Side-chain replacements in a minibinder against NifW

The target is the nitrogenase-stabilizing/protective protein NifW from Polaromonas naphthalenivorans.

Target sequence: MENFLQQLKTLSSAEDFMQYFGVPFDQKVMNISRLHILKRFFQYLRQETPLAQTDELQMFTAYRALLTKAYGDFVTSTPAQEKVFKVFQDTDGKQHVTLDSLRASMPQRAAAA

Starting binder sequence: MSEEEKKRIIRRAKELIRELRRQGAMSAGDADAVLTLAYGVFEDGTLDEKALARAMRFAERESENPLAVELALLADLVFRSYNLAEMSQ

This is the structural model for those sequences.
């Protein structure tokens, strides 16, 4: 839990957040909307992630979902960009459907250990 | 964030502002908004929403200017600092 929060403190730019969580992005959207996206992400974190999480994988997945949502709020500048982002959301959901498959695919520290 | 890191961010921001002003890319009002935002967060722990909105419009307008992009990256640091401090509450 504290290791995850310490890693967040090393991220500087909005692009660093996108890369850390593995959210694909268009650089034009980032240049125009980086502060909007980052502001929206932190607003979602304050509203959607209340606390007491002991599992870093669950927190990582929740944060990625909120960052994906925040980026999507500002991607509507062209239909092509929106279509590409929508395909990412569908594919990511299929790849990360179950907790068991996530557990098998990532190195983990024991959450409560 | 350390006081030395805050000073380095402010110093670099002023350097970028000076050059953007020399290029005619940045008005005095845009410059004031960026500095108000940074000092508000670093000195008072507050986020000036009007200064933020103006800084955001400047960054959008000059999104192809490398100096303005660098200034916006410094603003990311300021904004991250504010929000991580708020999450500690």
């Amino acid at each position: 839990m504290e290791n995850f929060l310490q890693q967040l403190k090393t991220l500087s730019s909005a692009e660093d957040f996108m890369q850390y969580f593995g959210v694909p992005f268009d650089q034009k959207v980032m240049n125009i909307s980086r502060l909007h996206i980052l502001k929206r992400f932190f607003q979602y974190l304050r509203q959607e992630t209340p606390l007491a999480q002991t599992d870093e994988l669950q927190m990582f997945t929740a944060y990625r979902a909120l960052l994906t949502k925040a980026y999507g709020d500002f991607v509507t500048s062209t239909p092509a960009q929106e279509k590409v982002f929508k395909v990412f959301q569908d594919t990511d959901g299929k790849q990360h459907v179950t907790l068991d498959s996530l557990r098998a695919s990532m190195p983990q520290r024991a959450a409560a250990a | 964030m350390s006081e030395e890191e805050k000073k380095r961010i402010i110093r670099r921001a002023k350097e970028l502002i000076r050059e953007l002003r020399r290029q005619g890319a940045m008005s005095a009002g845009d410059a004031d908004a960026v500095l108000t935002l940074a000092y508000g967060v670093f000195e008072d722990g507050t986020l000036d929403e009007k200064a933020l909105a103006r800084a955001m419009r400047f960054a959008e307008r000059e999104s192809e200017n490398p100096l303005a992009v660098e200034l916006a990256l410094l603003a990311d640091l300021v904004f991250r600092s504010y929000n991580l401090a708020e999450m500690s509450q």

Every structure and binding effect described here is computed, not measured.

Problem. Each step alters the parent sequence, meaning the best design so far. In binder helix 4, Phe79 rests against target Leu38, Lys39 and Phe42. Is Phe79Trp predicted to bind better or worse?

Solution. Worse; predicted binding drops, and Phe79 stays. The variant has no reliable placement on the target, so it is only an inference that the larger ring does not fit.

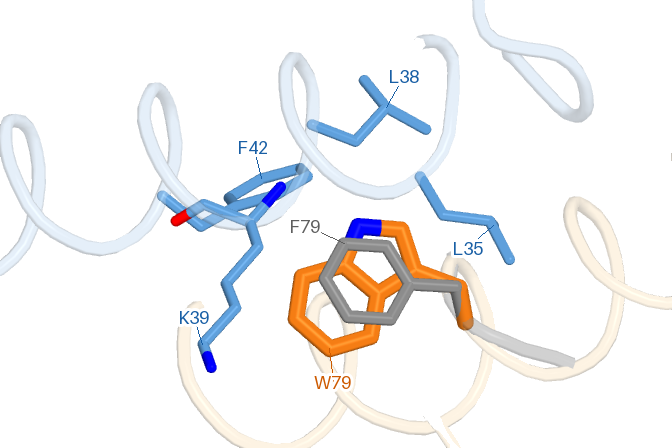
Phe79Trp near target Leu35, Leu38, Lys39 and Phe42, with the parent overlaid on the new pose, the old side chain gray, the new one orange and target residues blue. Only one of the repeated predictions is pictured each time, with dashes for its possible hydrogen bonds; the text goes by what most predictions agree on, which may be fewer bonds.

Problem. Further along binder helix 4, Met87 touches target Phe42 and Leu45. Should we expect Met87Glu to boost binding?

Solution. No, expect about the same binding. Glu87 trades those contacts for a hydrogen bond to target Gln53, while binder Glu64 gains a salt bridge to target Lys28. The gains may offset the lost packing. Met87 stays.

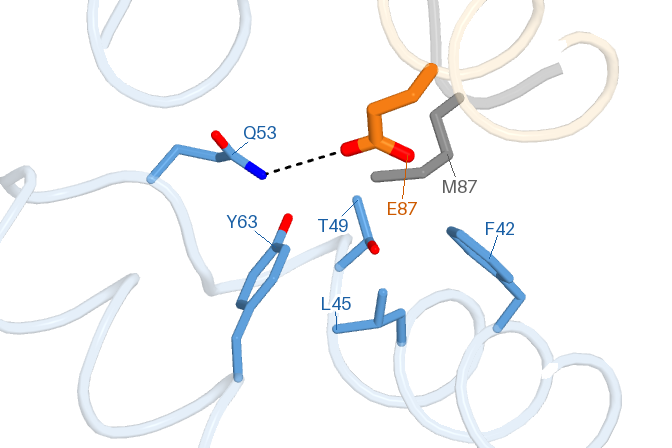
Met87Glu with target Phe42, Leu45, Gln53 and Tyr63.

Problem. Binder Glu60, in helix 3, touches target Ile32. In helix 4, Asp76 forms a salt bridge with target Arg34, and Asn83 hydrogen-bonds to target Arg46. Would Glu60Trp/Asp76Thr/Asn83Tyr make the binder better?

Solution. Probably not; it looks worse in the prediction and is set aside. No dependable pose emerges. Losing polar partners may hurt, but no single replacement can be blamed.

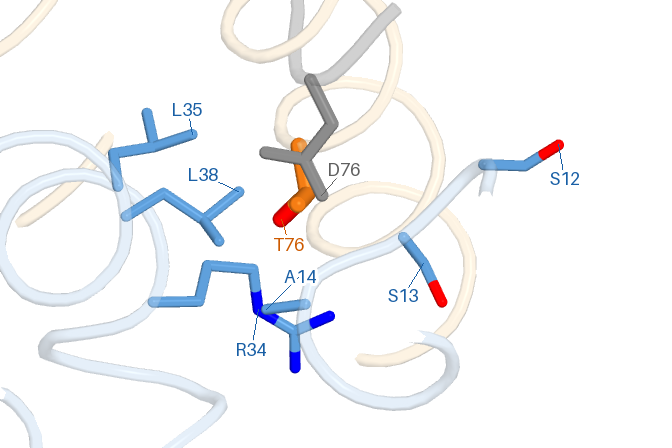
Asp76Thr with target Ser13, Ala14, Arg34 and Leu38.

Problem. Leu77, in binder helix 4, lies against Ser12 in a target loop. Is Leu77Ala expected to bind worse than the parent sequence?

Solution. No, it is predicted to bind far better, and Ala77 is carried forward. Alanine only grazes Ser12, so added contact does not explain the gain. Perhaps leucine crowds the loop, and a methyl group lets the helix settle.

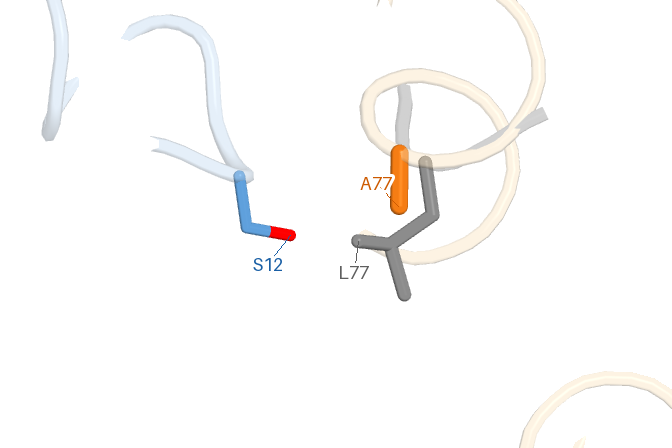
Leu77Ala beside target Ser12.

Problem. Besides pairing with target Arg34, binder Asp76 hydrogen-bonds to the backbone of target Ala14, but it also sits near the like charge of target Glu15. Does Asp76Phe represent an improvement?

Solution. No, a predicted regression, so Asp76 stays. The ring touches target Ser12, Ser13, Ala14, Phe17, Leu35 and Leu38 but makes neither polar bond, and binder Phe79 loses target Phe42. Broader packing apparently cannot substitute for the carboxylate.

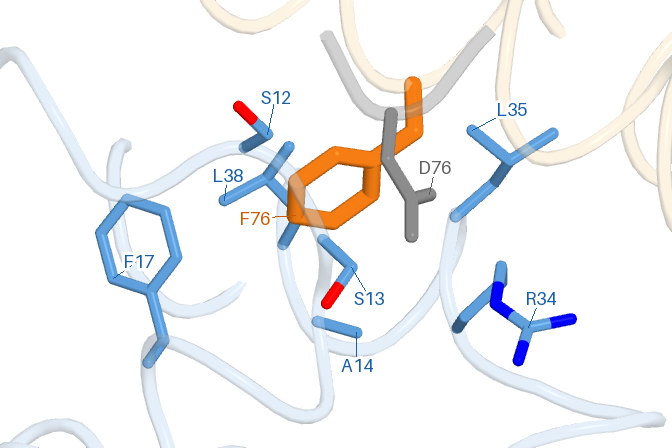
Asp76Phe with target Ser13, Ala14, Phe17, Arg34 and Leu38.

Problem. Met56, in binder helix 3, leans on target Leu35 and His36. If built, would Met56Phe beat the parent sequence?

Solution. Probably not; it is predicted to fall far short, and Met56 stays. The complex cannot be modelled with confidence. A rigid ring may be unable to follow a surface that flexible methionine fits.

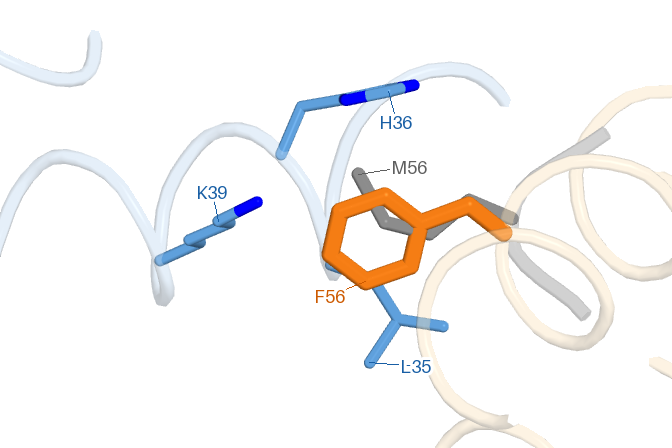
Met56Phe with target Leu35, His36 and Lys39.

Problem. Binder Glu60 touches target Ile32 and hydrogen-bonds to His36. Binder Arg80, in helix 4, hydrogen-bonds to the target backbone at Lys9 and Leu11 and touches Phe17. Binder Met87 meets target Phe42, Leu45 and Tyr63. Is Glu60Trp/Arg80Val/Met87Trp predicted to bind better or worse?

Solution. Better; predicted binding improves, and all three replacements enter the parent sequence. In a shifted pose, Trp60 touches target Ile32, Val80 meets target Ser12, Phe17 and Leu38, and Trp87 reaches target Leu8 and Tyr63. Nonpolar packing may outweigh the lost hydrogen bonds, but this step cannot show which replacement helps.

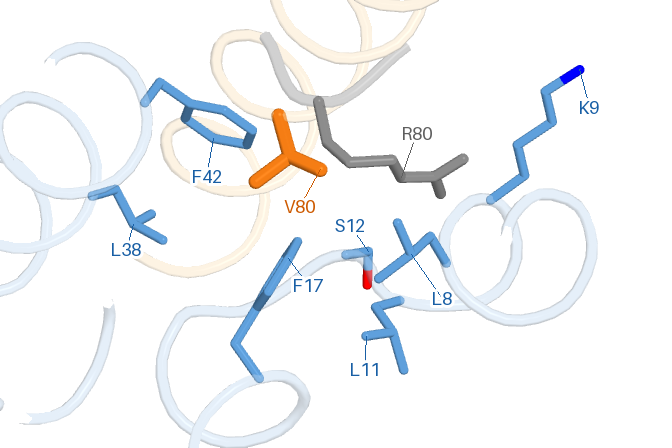
Arg80Val with target Lys9, Leu11, Ser12, Phe17 and Leu38.

Problem. Binder Asn83 rests on target Phe42 and hydrogen-bonds to target Arg46. Should we expect Asn83Thr to boost binding?

Solution. No, expect a steep decline. Asn83 stays. The variant's pose is uncertain, but threonine is shorter and branches near the backbone, so it may miss Arg46 and sit less comfortably in the helix.

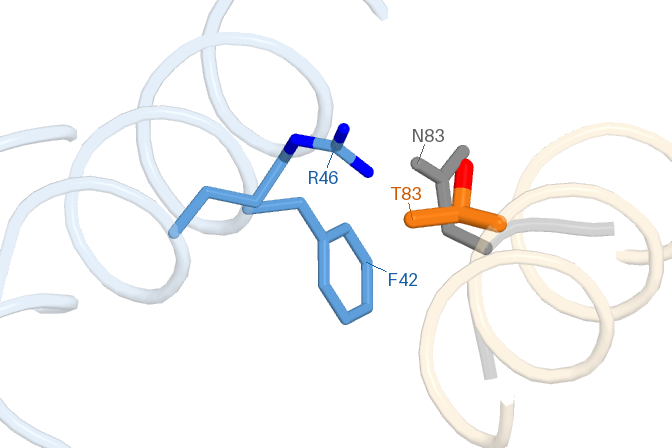
Asn83Thr with target Phe42 and Arg46.

Problem. Leu52, in binder helix 3, now lies against target Leu35 and His36. Would Leu52Ser make the binder better?

Solution. Probably not; predicted binding looks far worse, and Leu52 stays. Serine hardly reaches Leu35, and binder Met56 loses target Arg34 and Leu35. Despite some new contacts along helix 4, the small polar side chain seems to leave helix 3 poorly supported.

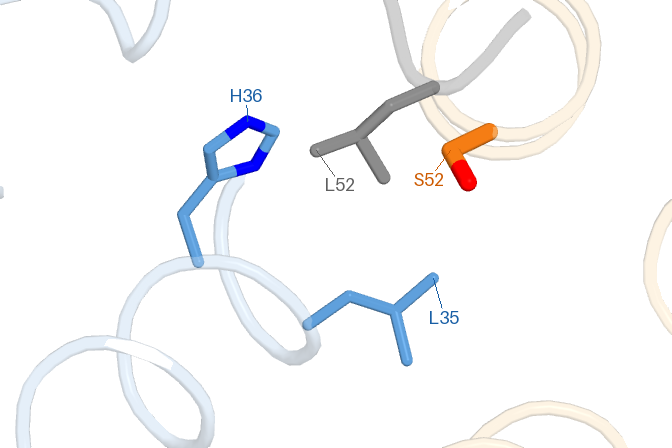
Leu52Ser with target Leu35 and His36.

Problem. Binder Val80 sits among target Ser12, Phe17 and Leu38. Is Val80Ile predicted to bind worse than the parent sequence?

Solution. No, it is expected to bind better, and Ile80 is carried forward. It keeps those neighbors and adds target Ser13. The pose shifts, moving binder Leu52 from target Leu35 and His36 to Lys39. The extra carbon plausibly fills the partly hydrophobic space beside Phe17 more completely.

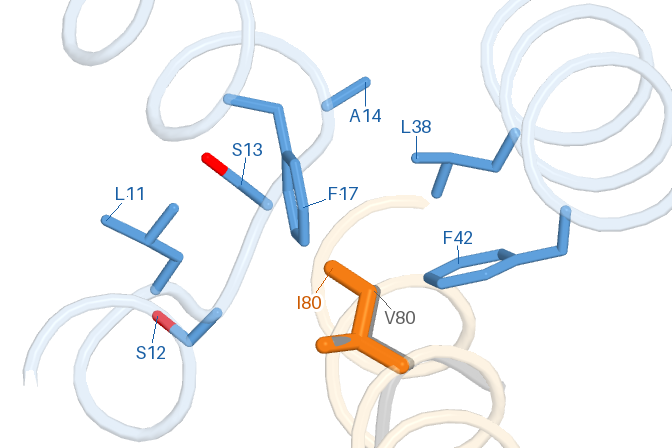
Val80Ile with target Ser12, Ser13, Phe17 and Leu38.

Problem. Leu73, in binder helix 4, lies along target Arg34. Does Leu73Lys represent an improvement?

Solution. No; predicted binding is neither better nor worse, so Leu73 stays. Lysine only brushes target Ser12, Glu15 and Arg34, and contacts elsewhere are both gained and lost. Any attraction to Glu15 may be cancelled by repulsion from Arg34.

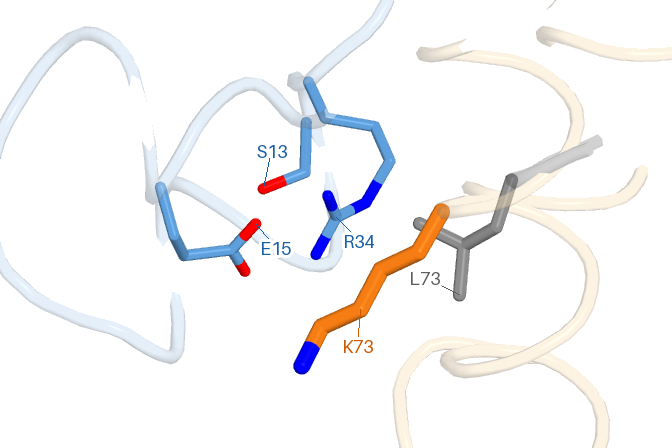
Leu73Lys with target Ser13, Glu15 and Arg34.

Problem. Ala59, in binder helix 3, scarcely reaches target Asn31. Binder Phe79 meets target Leu38, Lys39 and Phe42, while binder Ile80 meets target Ser12, Ser13, Phe17 and Leu38. If built, would Ala59Thr/Phe79Met/Ile80Tyr beat the parent sequence?

Solution. Probably not; the prediction puts it far behind, and none of the replacements is kept. There is no trustworthy pose to inspect. Tyrosine may be too large, or the Phe79 ring may be missed, but the three effects cannot be separated.

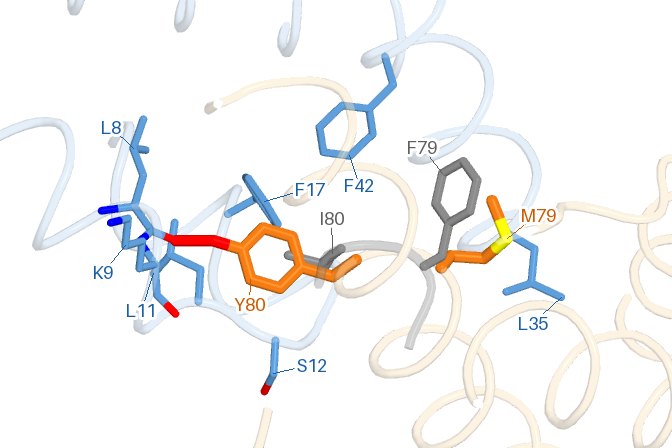
Ile80Tyr and Phe79Met with target Leu8, Ser12, Phe17, Leu35 and Phe42.

Problem. Binder Asp76 still lies against target Ser13 and Leu38, pairs with Arg34 and hydrogen-bonds to the Ala14 backbone, with the negative charge of target Glu15 close by. Is Asp76Val predicted to bind better or worse?

Solution. Far worse; predicted binding drops sharply, and Asp76 stays. Where this variant sits on the target is unclear. Valine, like phenylalanine, can form neither the salt bridge nor the hydrogen bond, which suggests that these bonds are worth more than relief from the repulsion with Glu15.

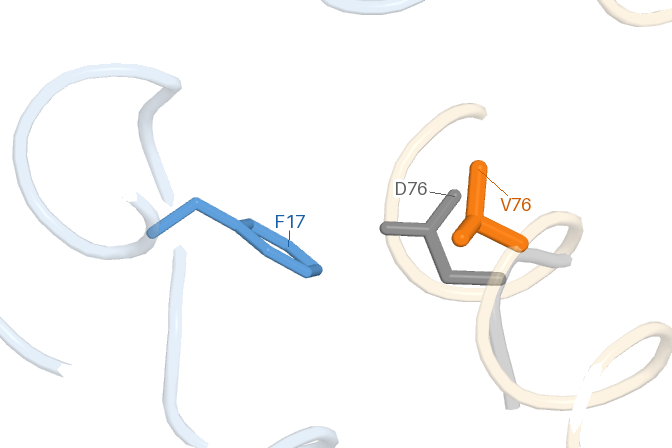
Asp76Val with target Phe17, the parent overlaid on the new pose.

Problem. Glu49, in binder helix 3, makes only glancing contact with target Lys39. Should we expect Glu49Val to boost binding?

Solution. No, expect a decline, so Glu49 stays. Valine finds no consistent partner on the target. Glu49 forms a salt bridge with Lys39 in the starting model, so its charge may matter even when direct contact is light.

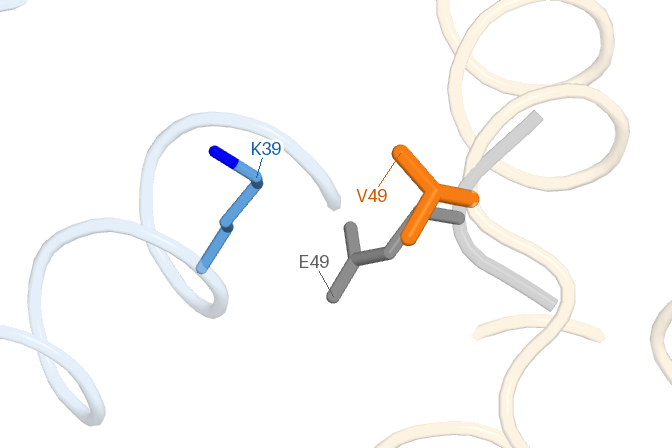
Glu49Val with target Lys39.

Problem. Trp60, in binder helix 3, rests on target Ile32. Would Trp60Glu, a return to the starting residue, make the binder better?

Solution. Probably, yes; computed binding improves, and Glu60 is carried forward. Glutamate keeps the contact with Ile32 and also touches and hydrogen-bonds to target His36. Its carbon stem seems to supply enough packing, while its carboxylate accepts a hydrogen bond that tryptophan does not make. A replacement that arrives in a successful group need not be helpful itself.

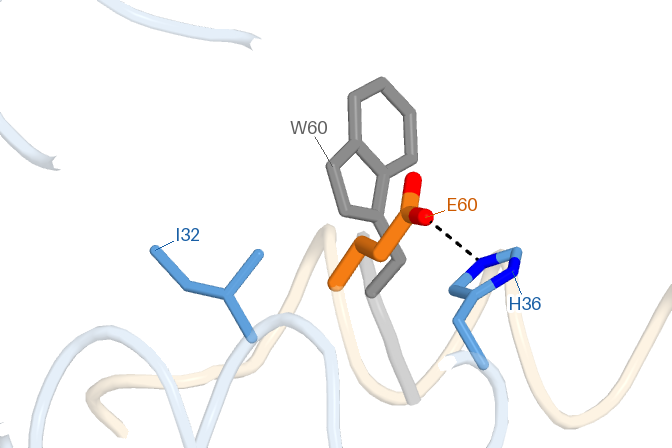
Trp60Glu with target Ile32 and His36.

Problem. Trp87, in binder helix 4, now touches target Leu8, Phe42, Leu45 and Tyr63. Is Trp87Met, another return to the starting residue, expected to bind worse than the parent sequence?

Solution. No, it is predicted to bind better, and Met87 is carried forward. Methionine keeps target Phe42, Leu45 and Tyr63, while binder Leu84 takes over the contact with target Leu8. A slimmer, flexible side chain probably fits here more easily than the bulky double ring. With both tryptophans gone, Arg80Ile is all that separates this design from the earlier Leu77Ala variant, so the predicted gain since then traces to position 80.

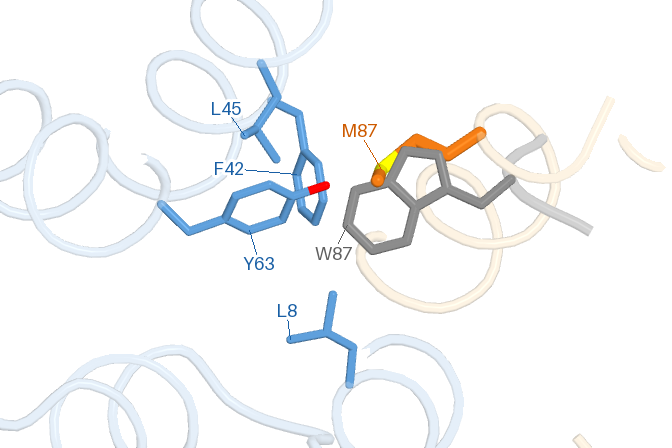
Trp87Met with target Leu8, Phe42, Leu45 and Tyr63.

Problem. Ser63, in the binder loop between helices 3 and 4, touches target Asn31 and Ile32. Does Ser63Leu represent an improvement?

Solution. No; modelled binding is about the same, and Ser63 stays. Leucine meets the same target residues, while binder Glu60, Val69 and Leu73 lose their contacts with target Ile32, Asn31 and Arg34, respectively. Whatever the larger side chain adds may be offset by those losses.

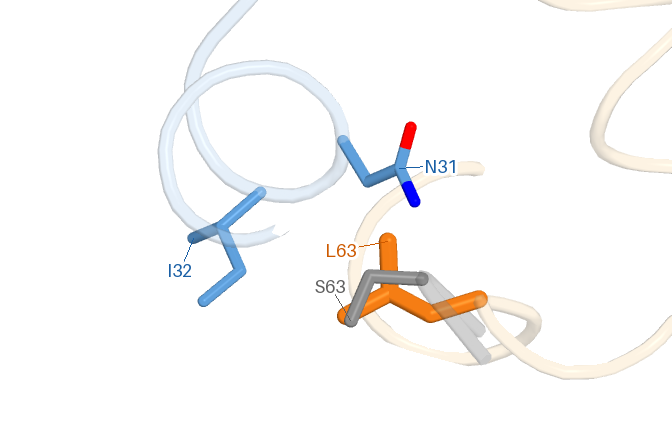
Ser63Leu with target Asn31 and Ile32.

The best design overall is the starting binder with Leu77Ala/Arg80Ile. It is predicted to bind far better than the start, and its interface is modelled with confidence.

Final binder sequence: MSEEEKKRIIRRAKELIRELRRQGAMSAGDADAVLTLAYGVFEDGTLDEKALARAMRFAERESENPLAVELALLADAVFISYNLAEMSQ

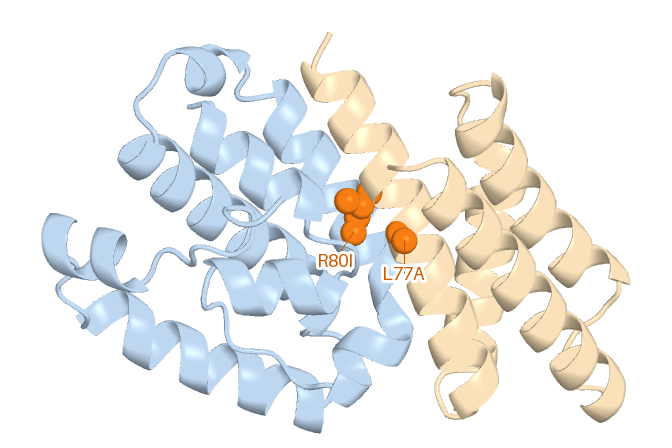
The whole final complex, with the target pale blue, the binder pale orange and the side chains that differ from the start, Ala77 and Ile80, as orange spheres.

The predictions favor a binder that lays helix 4 against both the target loop around Ser12 and the target helix carrying Arg34, Leu38 and Phe42. Binder position 77 does best small: in the final model, Ala77 comes close enough for a backbone-to-backbone hydrogen bond with target Ser12. Position 80 favors a medium, branched hydrophobic side chain against target Phe17 and Leu38, with isoleucine ahead of valine and arginine. Phenylalanine suits position 79, where it meets target Leu35, Leu38, Lys39 and Phe42. Position 87 seems to prefer a flexible side chain, with methionine ahead of tryptophan and about level with glutamate. On binder helix 3, Leu52 and Met56 add nonpolar support around target Leu35, His36 and Lys39.

Around this packing, the predictions favor matched polar partners: binder Asp76 for target Arg34 and the Ala14 backbone, binder Asn83 for target Arg46, and binder Glu49 for target Lys39. Glutamate is also preferred at binder position 60, near target Ile32 and His36, although its hydrogen bond does not appear in every model. Binder positions 63 and 73 tolerate the replacements tried without gaining from them. What the predictions disfavor is extra aromatic bulk at binder positions 56, 60, 79 and 87, leucine at 77, serine at 52, threonine at 83, and nonpolar side chains in place of the acids at 49 and 76.